# Side-chain chemistry of a minibinder against a Streptomyces SH3 domain-containing protein

A surface that mixes small, hydrophobic and polar residues poses a problem of balance. A binder must cover the nonpolar patches closely, yet any polar group it buries gives up water and needs a new partner. The site considered here, on an SH3 domain-containing protein from Streptomyces, is such a surface, formed from strands and their neighbouring loops.

Target sequence: MTKRSRPAAAAGLALGAALSLLGTAGTAEAAPAGTNGHATTVQAHSNLRDAPRTNSRIWGTTTKVTEAGVECYTRGQRVTAGGYTTDVWYLGTVIDYDIGHIYNNVWMWGGNVNVGADPAPGIPAC

The starting design is a helical minibinder of 69 residues: QYEKQIKEAIKKLKDPEIREKFIEKIKKNKVDDKSPPPRLDFELAKILKELGIIADVEVLKEIKKQFGL

In silico complex, binder last:
């Protein structure tokens, strides 16, 4: 099943080039984990969690498509939602400019992150 | 209210060691006023977190103002 990427995330997908390719790709430039190099968005109604699984603490839940900076991915709990299945989870920072809040070091299920594929090319494994 | 966060962040950034590390991380991560806004904010948020500075969006705005970012 093809990962869904929505037009509302276009700015996020286009902006990630320099930072998202920190992982140029986990090769010679083996950039350290901890850069928010891949700018994208996370879908509305997405839980921002403390671990890459659904039985984990929720720091917050998005109410609309929200800016996200993805640092790295891991394979965690396999989840199926909205006809899409993945075990890829992204660690990153979510900035909710409407309420002025920054969620640092949150896990997002890959099906909610608008990066085109899971795992997204150019985002290193944690 | 963000007023308390701003005061605490500025207080920590007055510490010479913390301020030196902040400037060092800004340079290392190529954070500058030419970066697209979402990318700039993500890098700043990460740097401040690494330094133990609690910062929401209004704190980022103030720090960008004070450091010419």
């Amino acid at each position: 099943m093809t990962k869904r990427s929505r037009p509302a995330a276009a700015a996020g997908l286009a902006l990630g080039a320099a930072l998202s390719l920190l992982g140029t790709a986990g090769t010679a430039e083996a950039a350290p984990a901890g850069t928010n190099g891949h700018a994208t968005t996370v879908q509305a109604h997405s839980n921002l969690r403390d671990a890459p699984r659904t039985n984990s603490r929720i720091w917050g839940t998005t109410t609309k498509v929200t800016e996200a900076g993805v640092e790295c991915y891991t394979r965690g709990q396999r989840v199926t939602a909205g006809g899409y299945t993945t075990d890829v989870w992204y660690l990153g920072t979510v900035i909710d400019y409407d309420i002025g809040h920054i969620y640092n070091n949150v896990w997002m299920w890959g099906g909610n992150v608008n990066v085109g594929a899971d795992p997204a090319p150019g985002i290193p494994a944690c | 209210q963000y007023e308390k966060q701003i005061k605490e962040a500025i207080k920590k950034l007055k510490d010479p060691e913390i301020r030196e590390k902040f400037i060092e991380k800004i340079k290392k991560n190529k954070v500058d006023d030419k970066s697209p806004p979402p990318r700039l904010d993500f890098e700043l948020a990460k740097i401040l977190k690494e330094l133990g500075i609690i910062a929401d969006v209004e704190v980022l705005k103030e720090i960008k103002k004070q450091f010419g970012l």

Every structure and every judgement of binding below comes from computation, and none from measurement. At the start, binder helix 3 sets F42 against target A39, E67, A68, G69, T93 and I95. The following loop and helix 4 meet target Y97 and G100 to I102. Each round modifies the best design so far and is compared with it, and all changes are to binder residues.

## Round 1: K49N

K49N, in helix 3, is predicted to improve binding and is carried forward. Both the lysine and the asparagine lie against target N104, so the contacts do not explain the gain. A short, neutral amide may suit this polar spot better than a long, flexible cation.

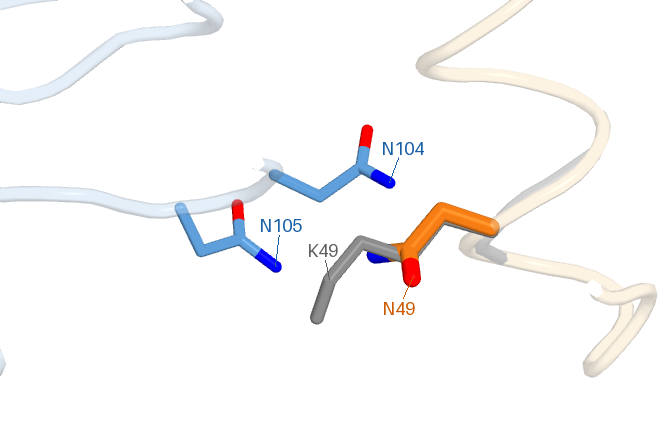
K49N near target N104 and N105, with the old binder laid onto the new pose; in the close-ups, old side chains are gray, new ones orange and target residues blue. In every panel, a dashed line is a polar contact in that particular model; only those that persist from model to model count as bonds in the text.

## Round 2: E43N

With E43N, also in helix 3, predicted binding stays about the same, and the change is not kept. The glutamate only grazes target N36, whereas the asparagine forms a hydrogen bond to its backbone. Such a bond may do little more than replace one to water.

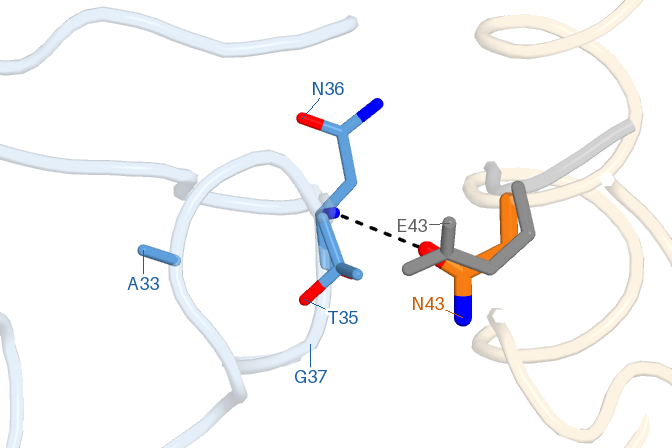
E43N beside target A33, T35, N36 and G37.

## Round 3: Y2F

Y2F, in helix 1, makes no appreciable difference to predicted binding, so the tyrosine stays. Removing its hydroxyl removes a hydrogen bond to the backbone of target I99, and the phenylalanine has no lasting contact with the target. That bond appears dispensable.

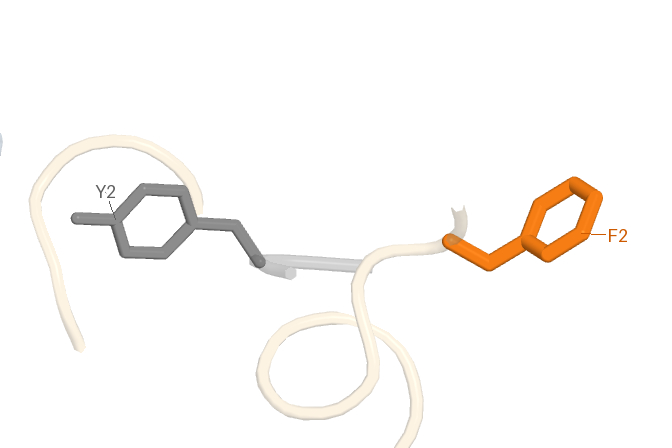
Y2F, with the old binder laid onto the new pose and no target residue close enough to be drawn.

## Round 4: A45Y

The helix 3 variant A45Y is expected to be a far weaker binder and is discarded. The alanine's methyl group rests on target I102, but with tyrosine the complex cannot be modelled reliably. The likely cause is a lack of room for an aromatic ring where the helix approaches the target strand.

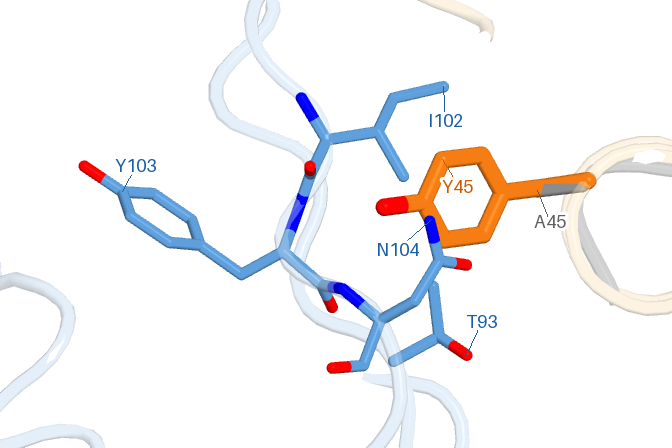
A45Y near target T93, I102, Y103 and N104, with the variant laid onto the earlier design's pose.

## Round 5: V57T

V57T, in helix 4, leaves predicted binding essentially level and is not adopted. The valine touches target Y97, G100 and I102, and its backbone is hydrogen bonded to that of G100. Threonine, similar in shape but more polar, retains all of this except the I102 contact.

Binder D56 also loses its hold on target H101 and I102. Meanwhile binder E43 gains a hydrogen bond to the backbone of target N36, and binder K46 comes against the same residue, which may offset the losses.

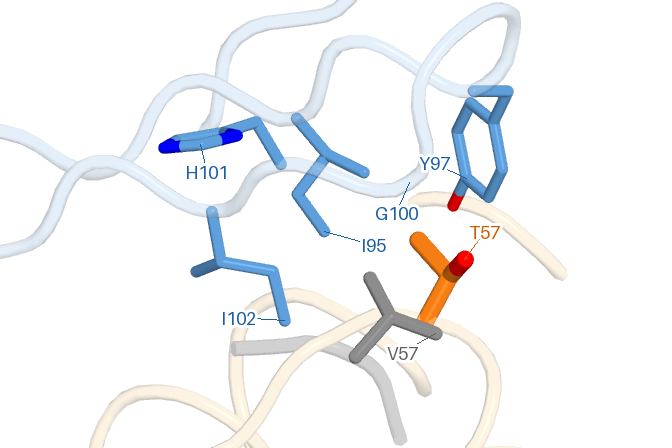
V57T among target I95, Y97, G100, H101 and I102.

## Round 6: P38K/K46D/V57R

P38K/K46D/V57R, spanning helices 3 and 4, is predicted to bind far worse and is dropped. Beforehand, P38 brushes target E67 and Y97, K46 forms a salt bridge with target E71, and V57 fits against target Y97, G100 and I102. The variant has no dependable placement. An aspartate could repel E71, and an arginine could overfill the valine's niche, but the round cannot separate these effects.

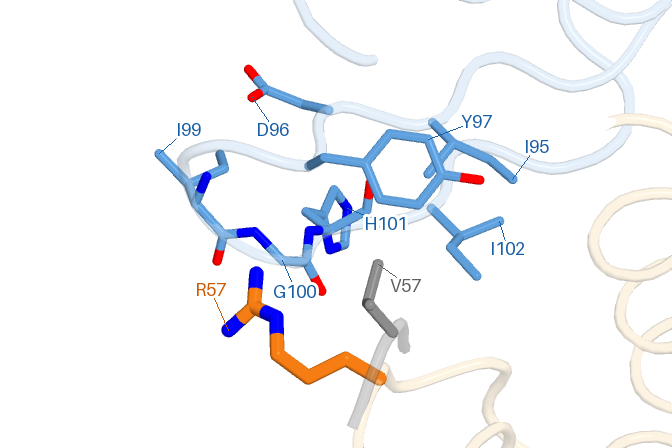
V57R near target Y97, G100, H101 and I102, with the variant laid onto the earlier design's pose.

## Round 7: V57A

V57A alone is predicted to impair binding severely, and valine remains in helix 4. Alanine keeps the contact and backbone hydrogen bond with target G100 but reaches neither Y97 nor I102, and binder D56 again lets go of target H101 and I102. Threonine shares most of these losses yet still touches Y97, which suggests that a branched side chain large enough to meet this ring matters.

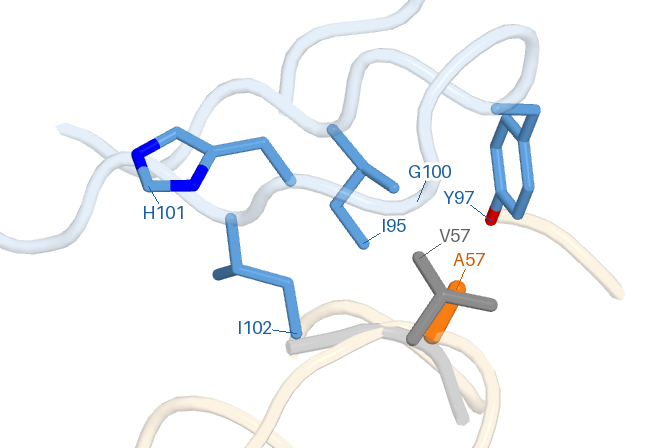
V57A among target I95, Y97, G100, H101 and I102.

## Round 8: D56E

Predicted binding is about the same after D56E, in the loop before helix 4, and the aspartate is retained. Either acid lies against target H101 and forms hydrogen bonds with it and with the backbone of I102, so the extra methylene seems easily accommodated. A new hydrogen bond from binder R39 to the backbone of target G37 brings no evident benefit.

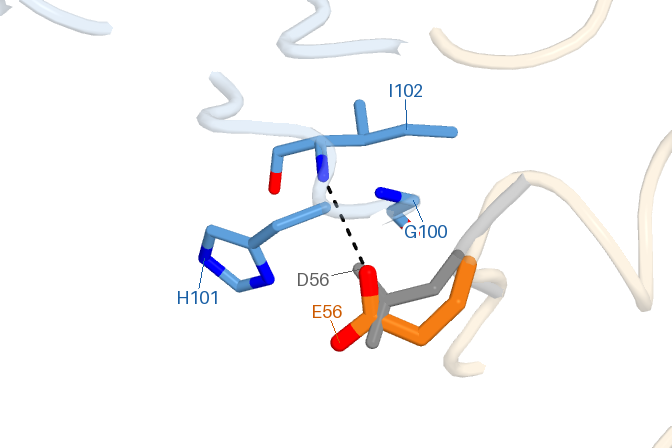
D56E beside target G100, H101 and I102.

## Round 9: E43A

E43A is predicted to bind better and joins K49N in the best design so far. Alanine gives up the glutamate's faint contact with target N36 and makes no steady one of its own, so contacts do not account for the result. Alanine favors helices more than glutamate or the asparagine of round 2, and it may help by steadying helix 3.

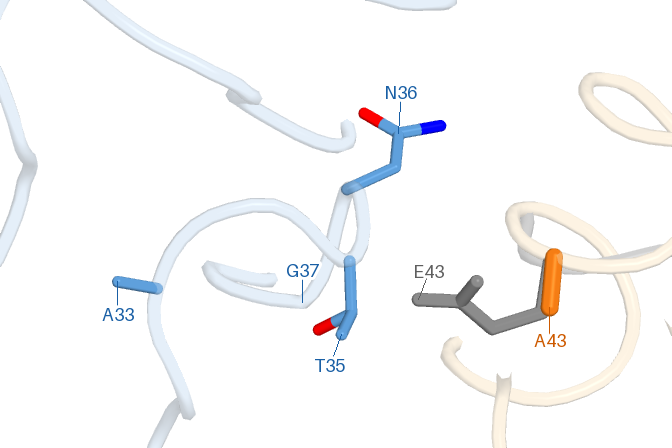
E43A beside target A33, T35, N36 and G37.

## Round 10: I54E

The loop change I54E is roughly neutral for predicted binding and is set aside. Neither side chain engages the target consistently, which probably explains why exchanging a hydrocarbon for a charge matters so little.

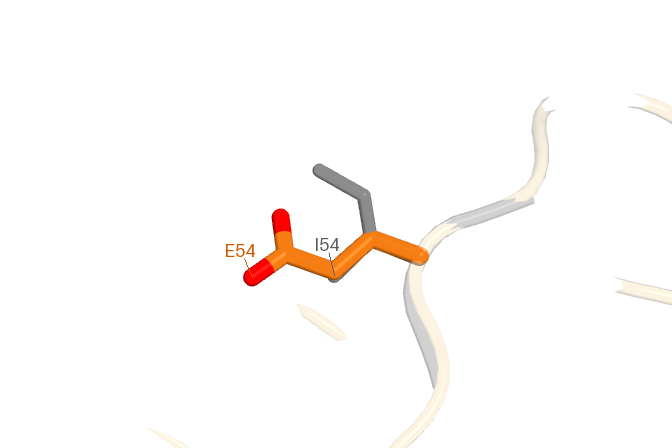
I54E, with no target residue close enough to be drawn.

## Round 11: F42L/A45Y/A55W

F42L/A45Y/A55W is expected to be a much weaker binder and is not kept. In helix 3, F42 covers the target patch around A68, G69, T93 and I95, while A45 meets target I102, which loop residue A55 just reaches. After the changes, no reliable complex emerges. A45Y has this effect by itself in round 4, so it may be sufficient here, and the other changes cannot be judged.

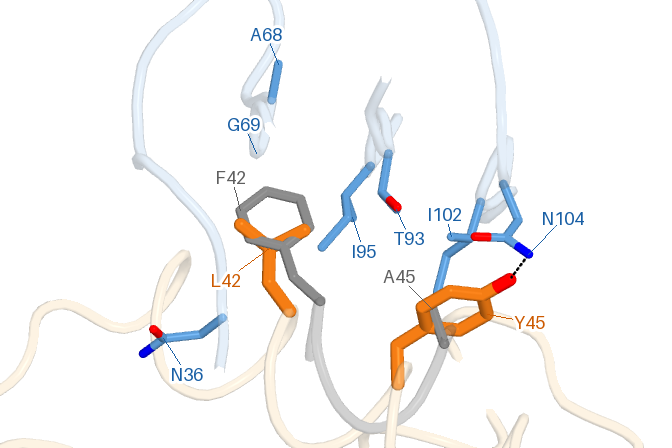
F42L and A45Y near target A68, G69, T93, I95 and I102.

## Round 12: Y2H/K46E/N49S

Y2H/K46E/N49S, in helices 1 and 3, is predicted to impair binding greatly and is rejected. The binder adopts a different pose. Histidine loses the tyrosine's bond to the backbone of target I99, while serine preserves the contact with target N104 and a hydrogen bond to N105 that N49 makes in the best design so far.

At position 46, the salt bridge to target E71 gives way to a glutamate that merely skims target G69 and T93. Charge repulsion is a plausible cause, consistent with round 6, although neither round isolates it.

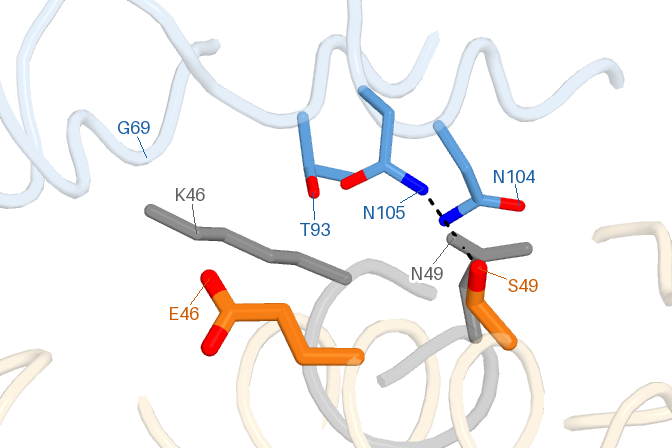
N49S and K46E near target G69, T93, N104 and N105, with the old binder laid onto the new pose.

## Round 13: P38V

P38V, in helix 3, is expected to give a stronger binder and is carried forward. Proline lightly touches target Y97, and valine lightly touches both Y97 and E67. Binder D41 now lies against Y97, while binder F42 loses target A39. Replacing the rigid proline may let the helix settle differently, though these small shifts do not establish the cause.

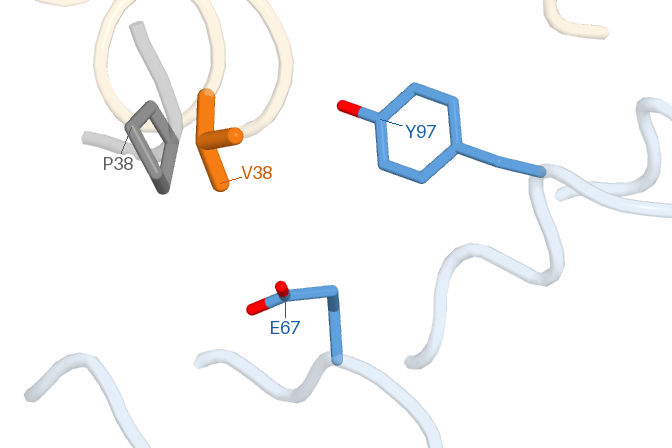
P38V beside target E67 and Y97.

## Round 14: F42L/K46R/I63V

F42L/K46R/I63V is predicted to improve binding, and all three changes are kept. In helix 3, leucine covers target A68, G69, T93 and I95 as phenylalanine does, exchanging E67 for A39. Arginine maintains the contact with target N36 and the salt bridge to E71, and its broad guanidinium-tipped side chain now also lies against E71.

Position 63, in helix 4, stays clear of the target, and binder Y2 loses its bond to the backbone of target I99. A better fit at 42 or 46 is plausible, but the gain can be assigned only to the combination.

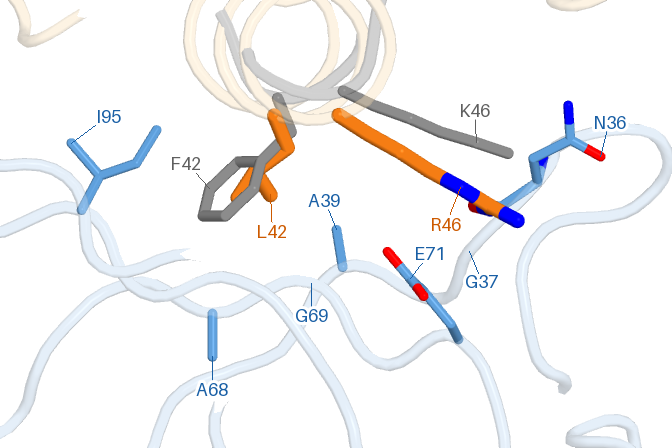
F42L and K46R near target N36, A39, A68, G69, E71 and I95.

## Round 15: D41L

With D41L, in helix 3, the design is predicted to bind far worse, so aspartate stays. Leucine still touches target Y97 but cannot form the aspartate's hydrogen bond to it, and binder R46 loses contact with target N36. The tyrosine appears to need a polar partner here, which nonpolar contact does not replace.

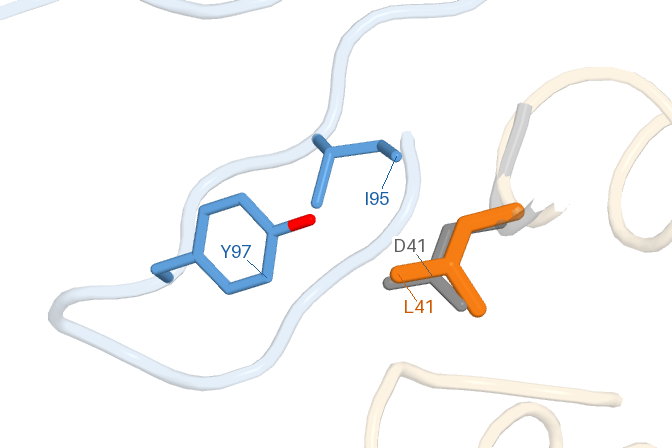
D41L beside target I95 and Y97.

## Round 16: D56Y

D56Y is predicted to weaken binding sharply and is discarded. The hydrogen bonds from this loop position to target H101 and the I102 backbone disappear, and the tyrosine only grazes G100, H101 and I102. A new contact between binder Y2 and target H101 does not compensate. Since the same bonds are lost without net cost in round 5, poor accommodation of the ring may also contribute.

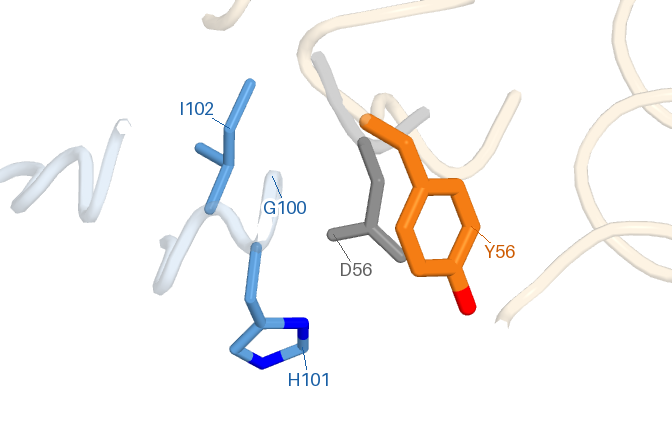
D56Y beside target G100, H101 and I102.

## Round 17: N49G

N49G is expected to be a weaker binder and is not adopted. Glycine loses the hydrogen bond to target N105 and scarcely reaches N104, although binder R39 gains a contact with target A39. Both the missing side chain and glycine's tendency to loosen a helix could be responsible.

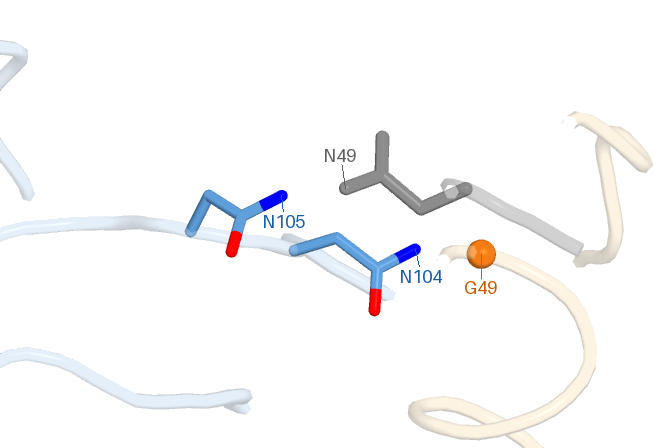
N49G beside target N104 and N105.

## Round 18: N49K

N49K, which restores the starting residue, is predicted to bind worse, and asparagine is retained. Lysine keeps the contact with target N104 and the hydrogen bond to N105, and binder R39 again meets target A39. The lysine also forms a salt bridge with target E71, while binder R46 loses its own. The two cations may compete for one carboxylate, an interpretation compatible with round 1.

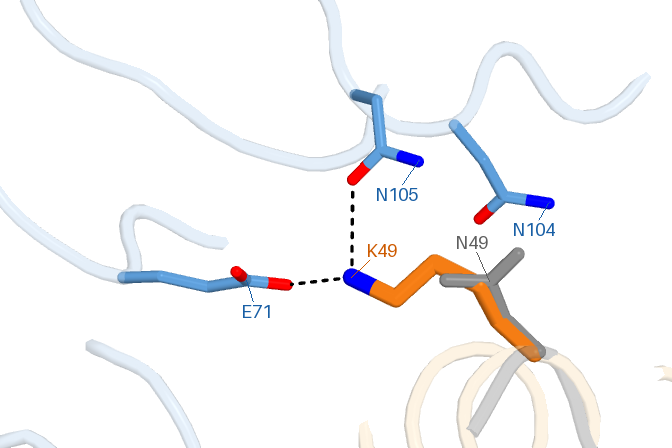
N49K near target E71, N104 and N105, with the old binder laid onto the new pose.

## The final design and what the target favors

The best design overall is that of round 14, carrying P38V/F42L/E43A/K46R/N49N's parent change K49N together with I63V. It is predicted to bind far better than the starting design, and its interface is modelled with confidence.

Final sequence: QYEKQIKEAIKKLKDPEIREKFIEKIKKNKVDDKSPPVRLDLALARILNELGIIADVEVLKEVKKQFGL

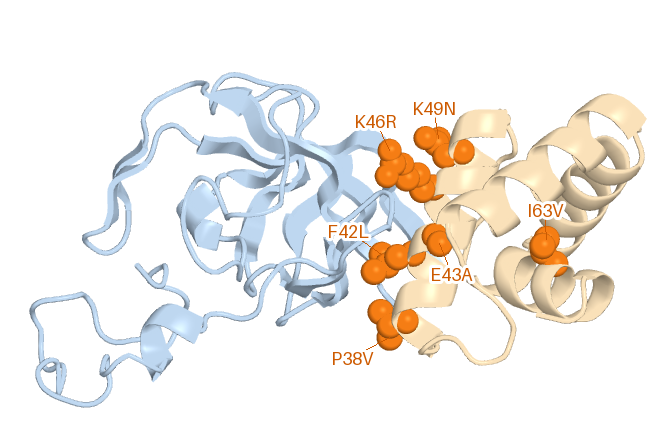
The whole final complex, with the target pale blue, the binder pale orange and side chains that differ from the start as orange spheres.

The predictions favor a hydrophobic centre fitted closely to the target strands. Binder position 42, leucine or phenylalanine, covers the patch around target A68, G69, T93 and I95. Binder A45, V57 and L60 gather around target I102. Position 45 appears to need a small side chain, and position 57 a branched one that reaches target Y97, with valine and threonine performing alike.

Around this centre, the favored polar residues each have a partner. Binder D41 bonds to target Y97, and aspartate or glutamate at 56 bonds to target H101 and the I102 backbone. A cation at 46 pairs with target E71, while a neutral asparagine at 49 meets target N104 and N105. At the margins, valine is preferred to proline at 38 and alanine to glutamate at 43, and the changes tried alone at 2 and 54 matter little. In the final model, binder N29 also bonds to target N36 and binder R39 touches target P32, though neither position is varied.

The predictions disfavor tyrosine at 45 or 56, alanine at 57, leucine at 41, and glycine or lysine at 49. An acid at 46 is also suspect, although it appears only alongside other changes.